User: How does a small binder grip a surface where aromatic rings and valines lie among charged side chains and exposed backbone? It has to cover the greasy parts without stranding the polar ones. My target is a nuclear transport factor 2 family protein from Stenotrophomonas, and the design is a 71-residue minibinder.

Target: MLSDGCAAFVAAHACGEAKQDAALAMIKAALPVITSIDWQRVPSRLEVPGVGLERLAQELSAIADAVGLPGEAVLTIVQVDGAVPSLGSRLQDWLVHAEELDFVDTLFLSMEDRVLIHWDFYKSLYAVRF

Starting binder: GVELTPEDLKFLKKILEEYPENLKYFKAHYEKGMSKEEFLKATGLSEEEFKKIDKVMAKYMRVKKERLGGR

In silico complex, binder last:
């Protein structure tokens, strides 16, 4: 159950199924996907293991900078578990609500910059410019 | 398609909280072909515990496949 503030954020930033489908199609076209993204087959990947919620804001910001994501970029954010609709937001805006949106598997895609960041179920962060 | 219920999500979060040091073995088993027998030995889980965990993990893997997976 989301707080009123987080629920309002989700409602205001939901991006619709068409944008979600386009984001997923771009990922599937660009990366080796079987059941999930096979990051071991992405040699240009950045990888940070052991990123729990406590470290997320620091490590997500750091990996975003390292992979070249502009600070003002609007991401398509897809929670693979489907617990909330996909969102369109800047990373820092999403991070305000990360504790409540800390779901089990999240993709952060900039279609314009062709940058993907993935915080997976096993709490690794991956990033690639593709 | 299959969907995760709020109860499923709660249980997945519980797995992450209770077995953080075992997450590498979860990945090995569910994504990299580690056998059930190796997984139970590595994690120390009983058959009973595995049955409950596997029900939710298998569902999650199906949801992930439906959303991301190719054919």
């Amino acid at each position: 159950m989301l707080s009123d503030g987080c629920a309002a954020f989700v409602a205001a930033h939901a991006c619709g199924e068409a944008k979600q489908d386009a984001a997923l199609a771009m990922i599937k076209a660009a990366l080796p996907v079987i059941t999930s993204i096979d990051w071991q087959r992405v040699p240009s990947r950045l990888e940070v293991p052991g990123v729990g919620l406590e470290r997320l804001a620091q490590e997500l910001s750091a990996i975003a900078d390292a992979v070249g994501l502009p600070g003002e970029a609007v991401l398509t954010i897809v929670q693979v578990d489907g617990a909330v609709p996909s969102l369109g937001s800047r990373l820092q805006d999403w991070l305000v609500h990360a504790e409540e949106l800390d779901f089990v598997d999240t993709l952060f895609l900039s279609m314009e910059d062709r940058v993907l960041i993935h915080w997976d179920f096993y709490k690794s962060l991956y990033a690639v410019r593709f | 398609g299959v969907e995760l219920t709020p109860e499923d999500l709660k249980f997945l979060k519980k797995i992450l909280e209770e077995y953080p040091e075992n997450l590498k073995y979860f990945k090995a088993h569910y994504e990299k072909g580690m056998s059930k027998e190796e997984f139970l030995k590595a994690t120390g889980l009983s058959e009973e515990e595995f049955k409950k965990i596997d029900k939710v993990m298998a569902k999650y893997m199906r949801v992930k496949k439906e959303r991301l997976g190719g054919r």

Model: Every statement about binding here comes from a prediction, and the structures too are computed rather than measured. The binder's helix 1 lies against target Asp81, Val104 and Phe121, helix 2 gathers around target Tyr122, and helix 4 reaches from target Phe121 to Val80. Each trial changes the template, meaning the best design so far, and is compared with it.

User: What's the verdict on changing binder Glu31 to Met?

Model: Unfavourable, with weaker predicted binding. Glu31, in helix 2, hydrogen bonds to target Ser36 and Tyr122. Methionine still rests against the tyrosine but makes neither bond, which suggests that packing alone is not enough here.

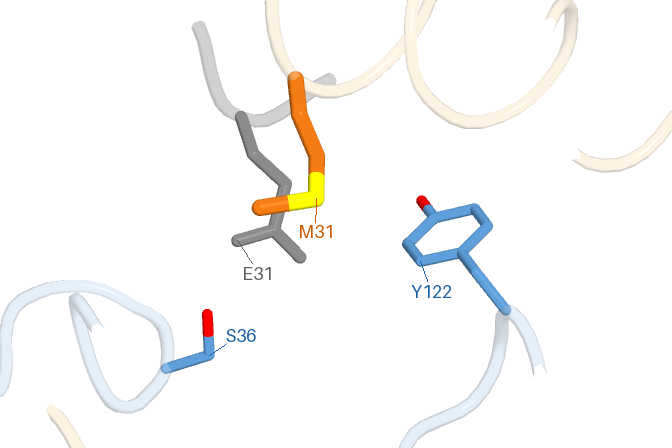
Glu31 to Met, with the old side chain in gray, the new one in orange, and target Ser36 and Tyr122 in blue. Only one of the repeated predictions is pictured each time, with dashes for its possible hydrogen bonds; the text goes by what most predictions agree on, which may be fewer bonds.

User: If the binder carried Phe26 to Ile and Arg67 to Ile, would binding get stronger?

Model: No, predicted binding stays about the same, so the template stands. In helix 2, Ile26 almost loses touch with target Tyr122. In helix 4, Ile67 gives up hydrogen bonds to target Gln20 and the backbone of Gln79 and Val80, but adds packing against Leu24 and Asp81. That packing may offset the losses, though the two changes cannot be judged separately.

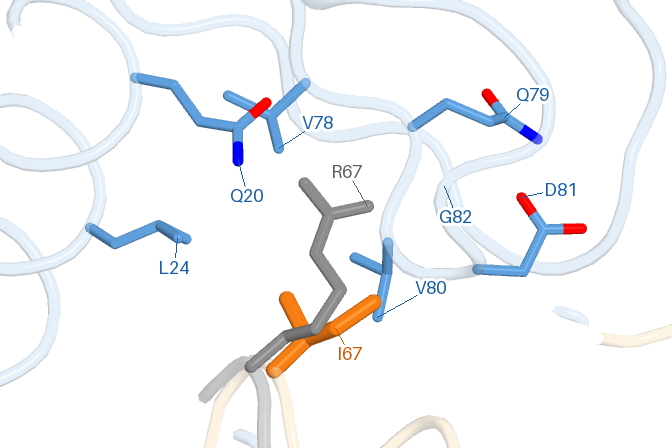
Arg67 to Ile beside target Gln20, Leu24, Gln79, Val80 and Asp81.

User: Give me a call on Lys64 to Thr: keep, cut, or indifferent?

Model: Cut; modelled binding worsens. Lys64, in helix 4, lies against target Thr35 and Val80 and forms a salt bridge with Asp105. The shorter threonine touches Ser36 and Val80 without the bridge, and binder Glu31 loses its bond to target Ser36. The previous trial loses the same bridge at no net cost, so charge may not be the whole explanation.

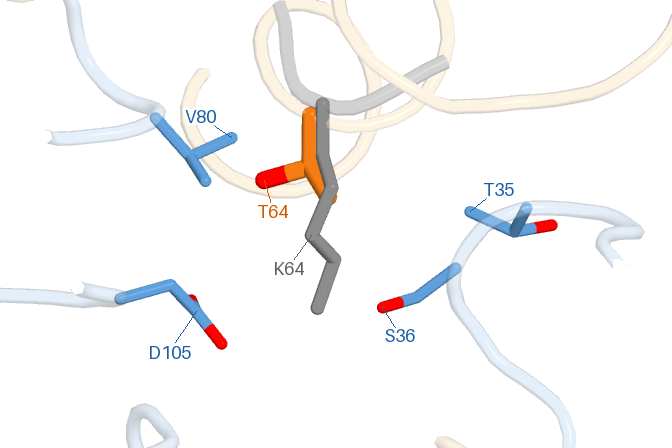
Lys64 to Thr among target Thr35, Ser36, Val80 and Asp105.

User: What's the verdict on Leu68 to Arg?

Model: Strongly unfavourable, with much weaker predicted binding. This helix 4 leucine nestles against target Val80 and Leu107. Arginine leaves both for contact with Ser36 and a hydrogen bond to His118, while binder Lys64 loses its salt bridge. The likely problem is replacing a good hydrophobic fit with a charged group that is costly to bury.

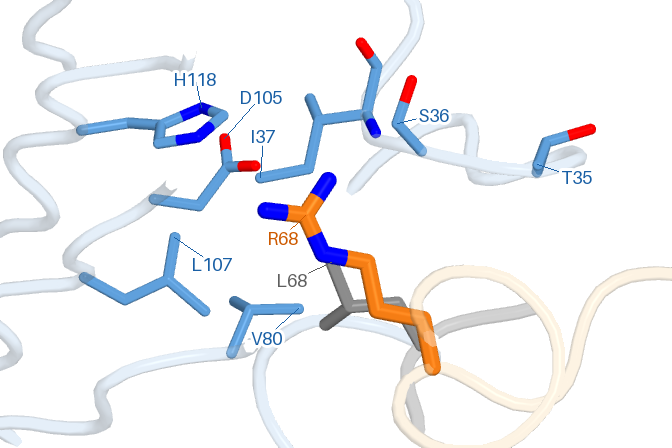
Leu68 to Arg near target Ser36, Val80, Leu107 and His118.

User: Would Leu16 to Arg make binding stronger?

Model: Yes, it is predicted to get stronger, and this becomes the template. Leu16, in helix 1, simply leans on target Phe121 and Lys123. Arginine keeps those contacts, reaches Trp119, forms a salt bridge with Asp102 and hydrogen bonds to the backbone of Asp120 and Phe121. Its long stem apparently does the leucine's job while its charged tip finds polar partners. Binder Ile15 also gains contact with target Phe121, although binder Lys64 loses its salt bridge.

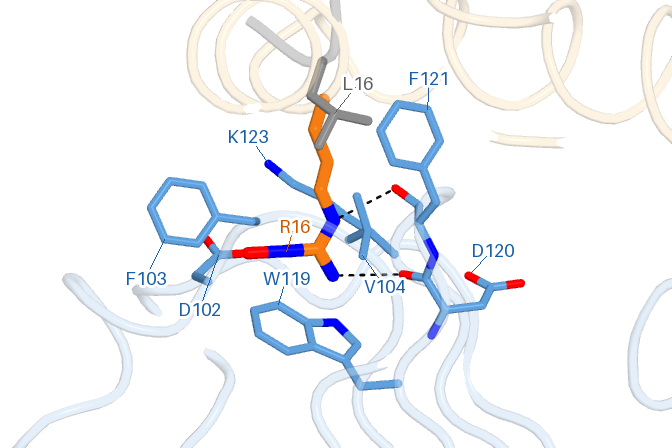
Leu16 to Arg with target Asp102, Trp119, Asp120, Phe121 and Lys123.

User: Keep, cut, or indifferent on Arg67 to His?

Model: Cut; computed binding worsens. Histidine retains the packing and backbone bond at target Val80, but drops the bonds to Gln20, Lys28 and Gln79. Unlike the earlier isoleucine, it gains no packing in return, which may explain the cost.

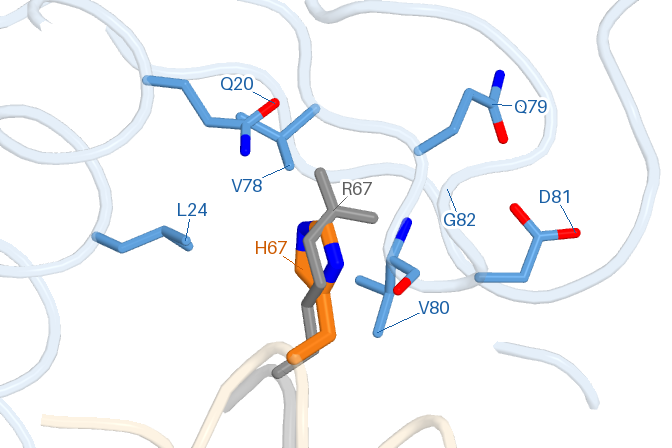
Arg67 to His beside target Gln20, Gln79 and Val80.

User: What's the verdict on Arg16 to Phe?

Model: Unfavourable, with far weaker predicted binding. The ring settles against target Phe103 and Phe121, but the Asp102 salt bridge and the backbone bonds disappear. Binder Leu4 and Leu9 also come away from target Asp81. Aromatic contact seems a poor substitute for the polar network, even among aromatic neighbours.

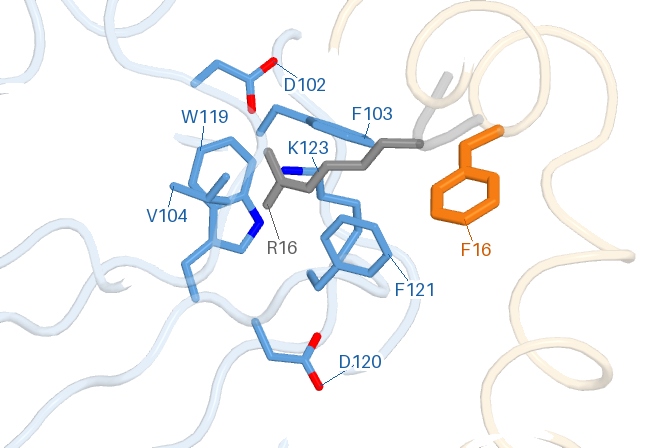
Arg16 to Phe among target Asp102, Phe103 and Phe121.

User: If the binder carried Met61 to Asn, would it bind more tightly?

Model: No, binding is expected to weaken instead. In the template, this helix 4 methionine only grazes target Thr35 and Tyr122, and asparagine grazes just Thr35. Binder Arg16 trades contact with target Trp119 for a bond to the Phe103 backbone. These small shifts do not clearly explain the result.

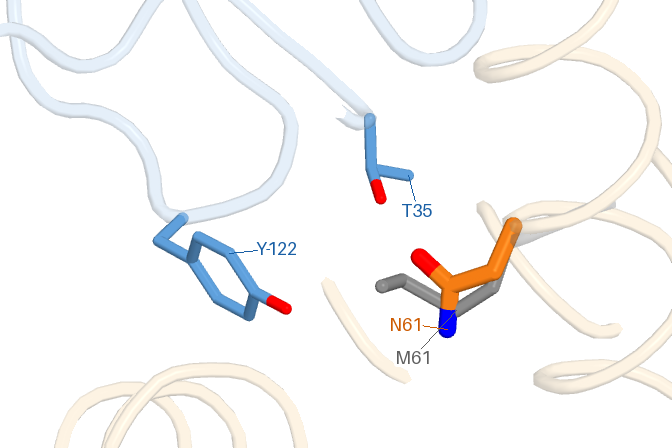
Met61 to Asn near target Thr35 and Tyr122.

User: Give me a call on Glu17 to Arg together with Glu31 to Met.

Model: Cut; predicted binding worsens. Position 17, in helix 1, hardly reaches target Lys123 with either side chain. Met31 again lacks the hydrogen bond to target Tyr122. That fits the earlier result for methionine alone, but leaves the effect of Arg17 unknown.

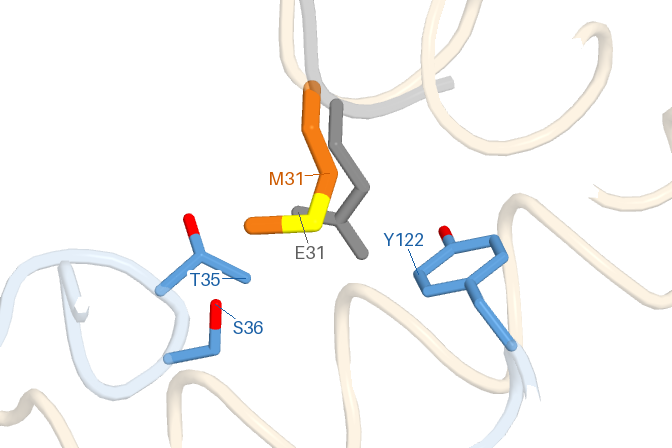
Glu31 to Met beside target Thr35, Ser36 and Tyr122.

User: What's the verdict on Lys27 to Ile?

Model: Unfavourable, with weaker modelled binding. From helix 2, Lys27 lies along target Tyr122, pairs with Asp120 and hydrogen bonds to Tyr126. Isoleucine preserves only the Tyr122 contact, and some helix 1 packing is lost too. The position appears to need both a hydrocarbon stem and the amine at its end.

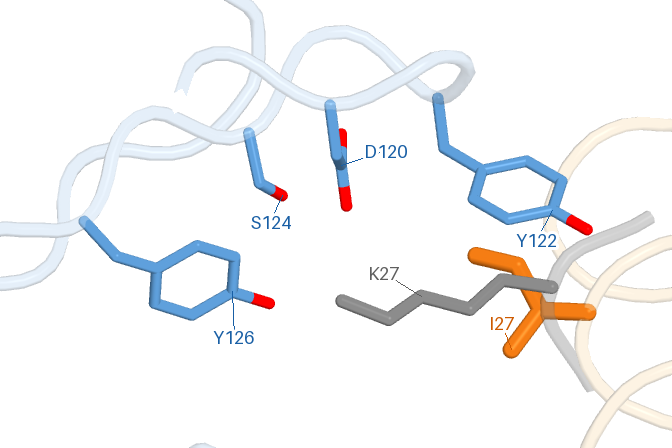
Lys27 to Ile with target Asp120, Tyr122, Ser124 and Tyr126.

User: Would binding get stronger with Glu31 to Phe?

Model: No, it is predicted to weaken. Phenylalanine leaves target Tyr122 and lies against Ile34 and Asp38 instead. As with methionine, the hydrogen bond to the tyrosine is gone, and the new contacts apparently fail to repay it.

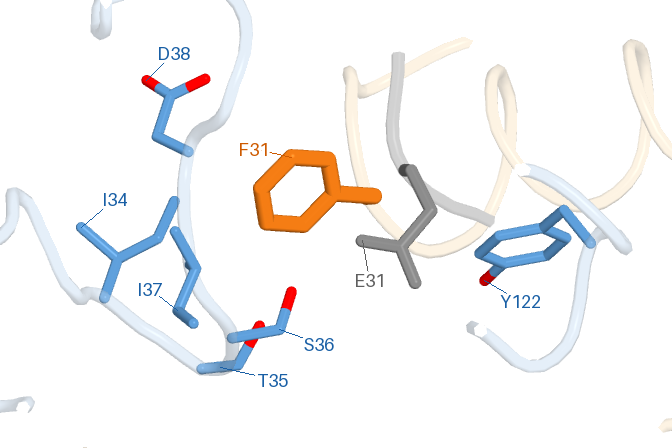
Glu31 to Phe near target Ile34, Asp38 and Tyr122.

User: Keep, cut, or indifferent on Arg16 to Ile with Gly69 to Val?

Model: Cut; computed binding worsens. Ile16 still touches target Phe121 and Lys123 but has no charge to offer Asp102. Val69, in the loop after helix 4, gains a backbone hydrogen bond with target Lys28 as binder Arg67 loses one. The missing polar contacts at position 16 are a plausible cause, though this trial does not isolate them.

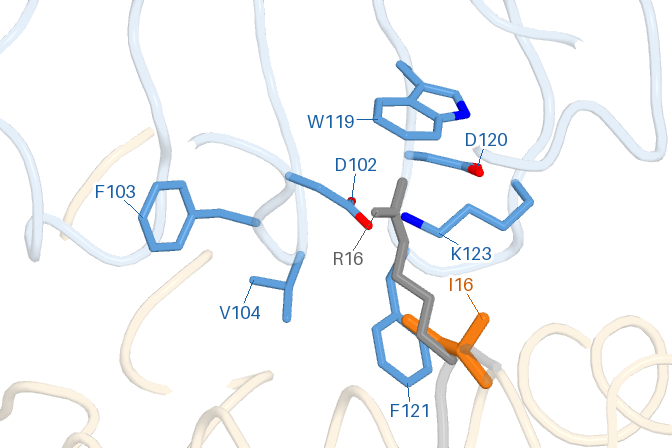
Arg16 to Ile among target Asp102, Phe121 and Lys123.

User: What's the verdict on Ile15 to Val plus Arg16 to Leu?

Model: Unfavourable, with a large drop in predicted binding. In helix 1, the smaller Val15 no longer holds contact with target Phe121. Leu16 fits against target Val104, Phe121 and Lys123 without the salt bridge or backbone bonds. The two neighbouring losses may add up.

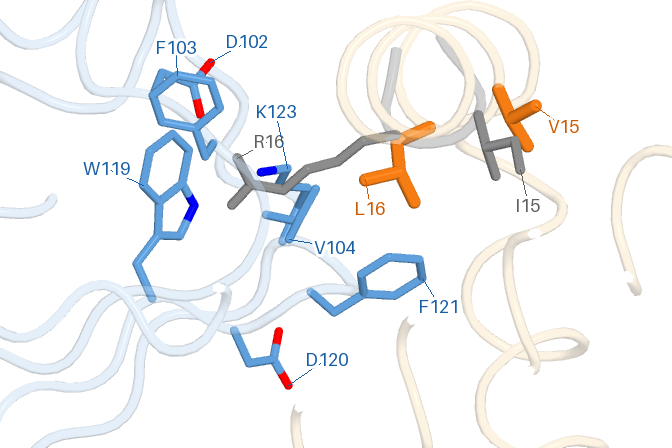
Arg16 to Leu and Ile15 to Val beside target Asp102, Val104, Phe121 and Lys123.

User: If the binder carried Tyr30 to Met, would binding get stronger?

Model: No, modelled binding weakens instead. Either residue at this helix 2 position only brushes target Tyr122. With methionine, however, binder Phe26 loses its packing against that tyrosine and binder Glu31 its hydrogen bond. Tyr30 may therefore help by holding its neighbours in place.

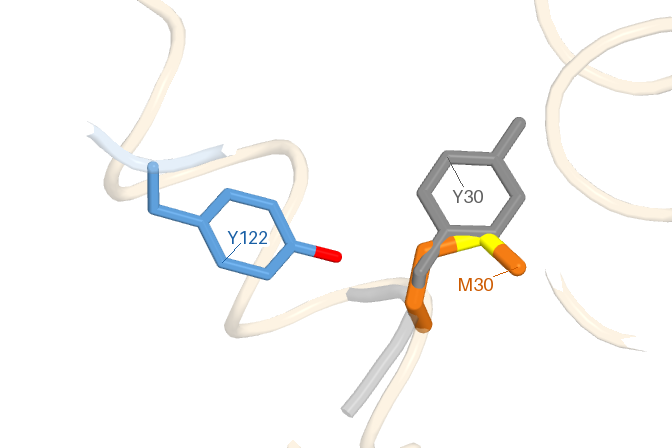
Tyr30 to Met next to target Tyr122.

User: What's your call on Leu9 to Lys?

Model: Indifferent; predicted binding is flat, so Leu9 stays. Both side chains reach from helix 1 to target Asp81 and Phe103, and lysine adds a salt bridge with Asp81. Meanwhile binder Leu4 loses contact with that aspartate, and binder Arg67 loses its bond to the target Val80 backbone. The gains and losses may cancel.

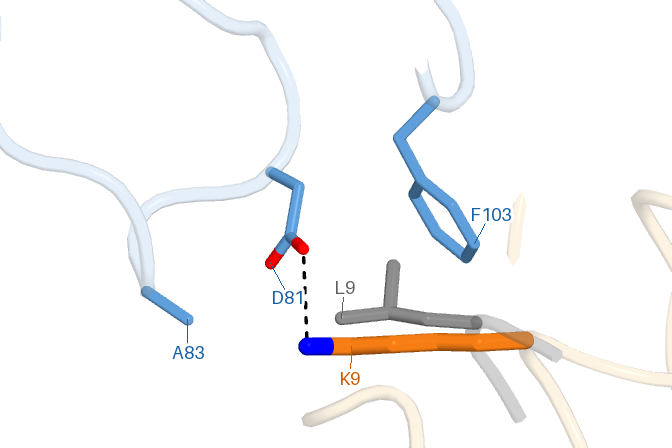
Leu9 to Lys with target Asp81, Ala83 and Phe103.

User: What's the verdict on Arg16 to Tyr with Glu31 to Leu?

Model: Unfavourable, with much weaker computed binding. Tyr16 touches target Gly52 and Lys123, abandoning Asp102 and Phe121. Leu31 stays against target Tyr122, but its side chain cannot hydrogen bond. Both helices lose polar contacts, and each loss probably contributes.

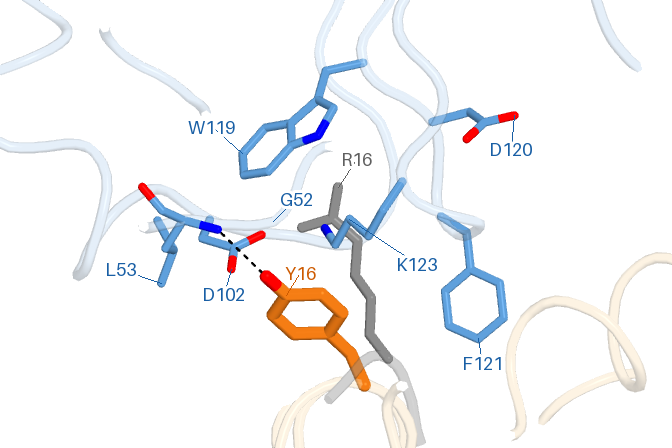
Arg16 to Tyr near target Gly52, Asp102, Phe121 and Lys123.

User: If the binder carried Arg16 to Lys and Phe26 to Leu, would binding get stronger?

Model: Yes, predicted binding strengthens, and both changes enter the template. Lys16 keeps the salt bridge with target Asp102 and the packing against Phe121 and Lys123, and bonds to the backbone of Phe103 in place of Asp120 and Phe121. Leu26 maintains contact with target Tyr122, and binder Tyr60 gains packing against target Asp105. Lysine seems to preserve the useful chemistry of arginine, but neither change can take the credit alone.

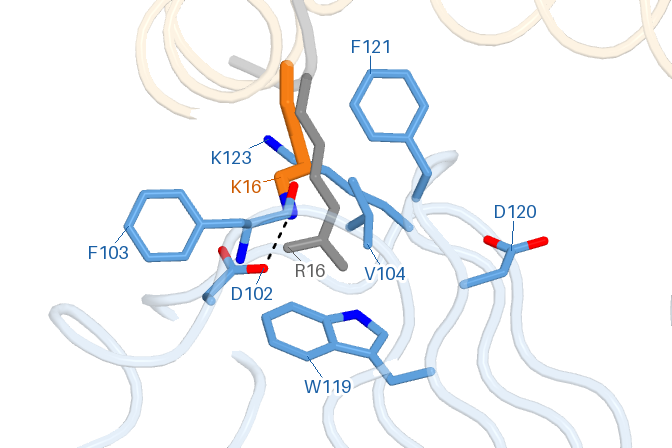
Arg16 to Lys among target Asp102, Phe103, Phe121 and Lys123.

User: Which design comes out best overall?

Model: That latest template does. It differs from the start only by Leu16 to Lys and Phe26 to Leu, yet is predicted to bind far better, with a confidently modelled interface.

Final binder: GVELTPEDLKFLKKIKEEYPENLKYLKAHYEKGMSKEEFLKATGLSEEEFKKIDKVMAKYMRVKKERLGGR

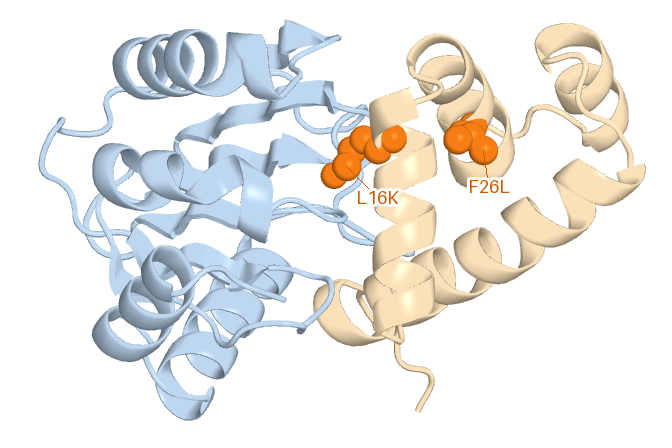
The whole final complex, with the target in pale blue, the binder in pale orange, and binder Lys16 and Leu26 as orange spheres.

User: So what does this target want from a binder?

Model: The predictions favour side chains that pack along their length and end in a matching polar group. The clearest case is binder position 16, where lysine or arginine lies across target Phe121 and reaches Asp102 and nearby backbone. Binder Lys27 and Glu31 do similar work around target Tyr122, the first pairing with Asp120 and the second bonding to the tyrosine itself.

They also favour hydrophobic cover: binder Leu12, Ile15, Met57 and Tyr60 around target Phe121, leucine or phenylalanine at binder position 26 against target Tyr122, and binder Leu68 against target Val80 and Leu107. Of these, Leu12, Met57 and Tyr60 are supported by modelled contacts alone. Binder Lys64 and Arg67 are worth retaining, as are Tyr30 and Met61 despite their scant direct contact.

The changes to avoid, by these predictions, are aliphatic or aromatic replacements at binder positions 16 and 31, isoleucine at 27, histidine at 67 and arginine at 68. An extra salt bridge, as at position 9, does not by itself promise stronger predicted binding.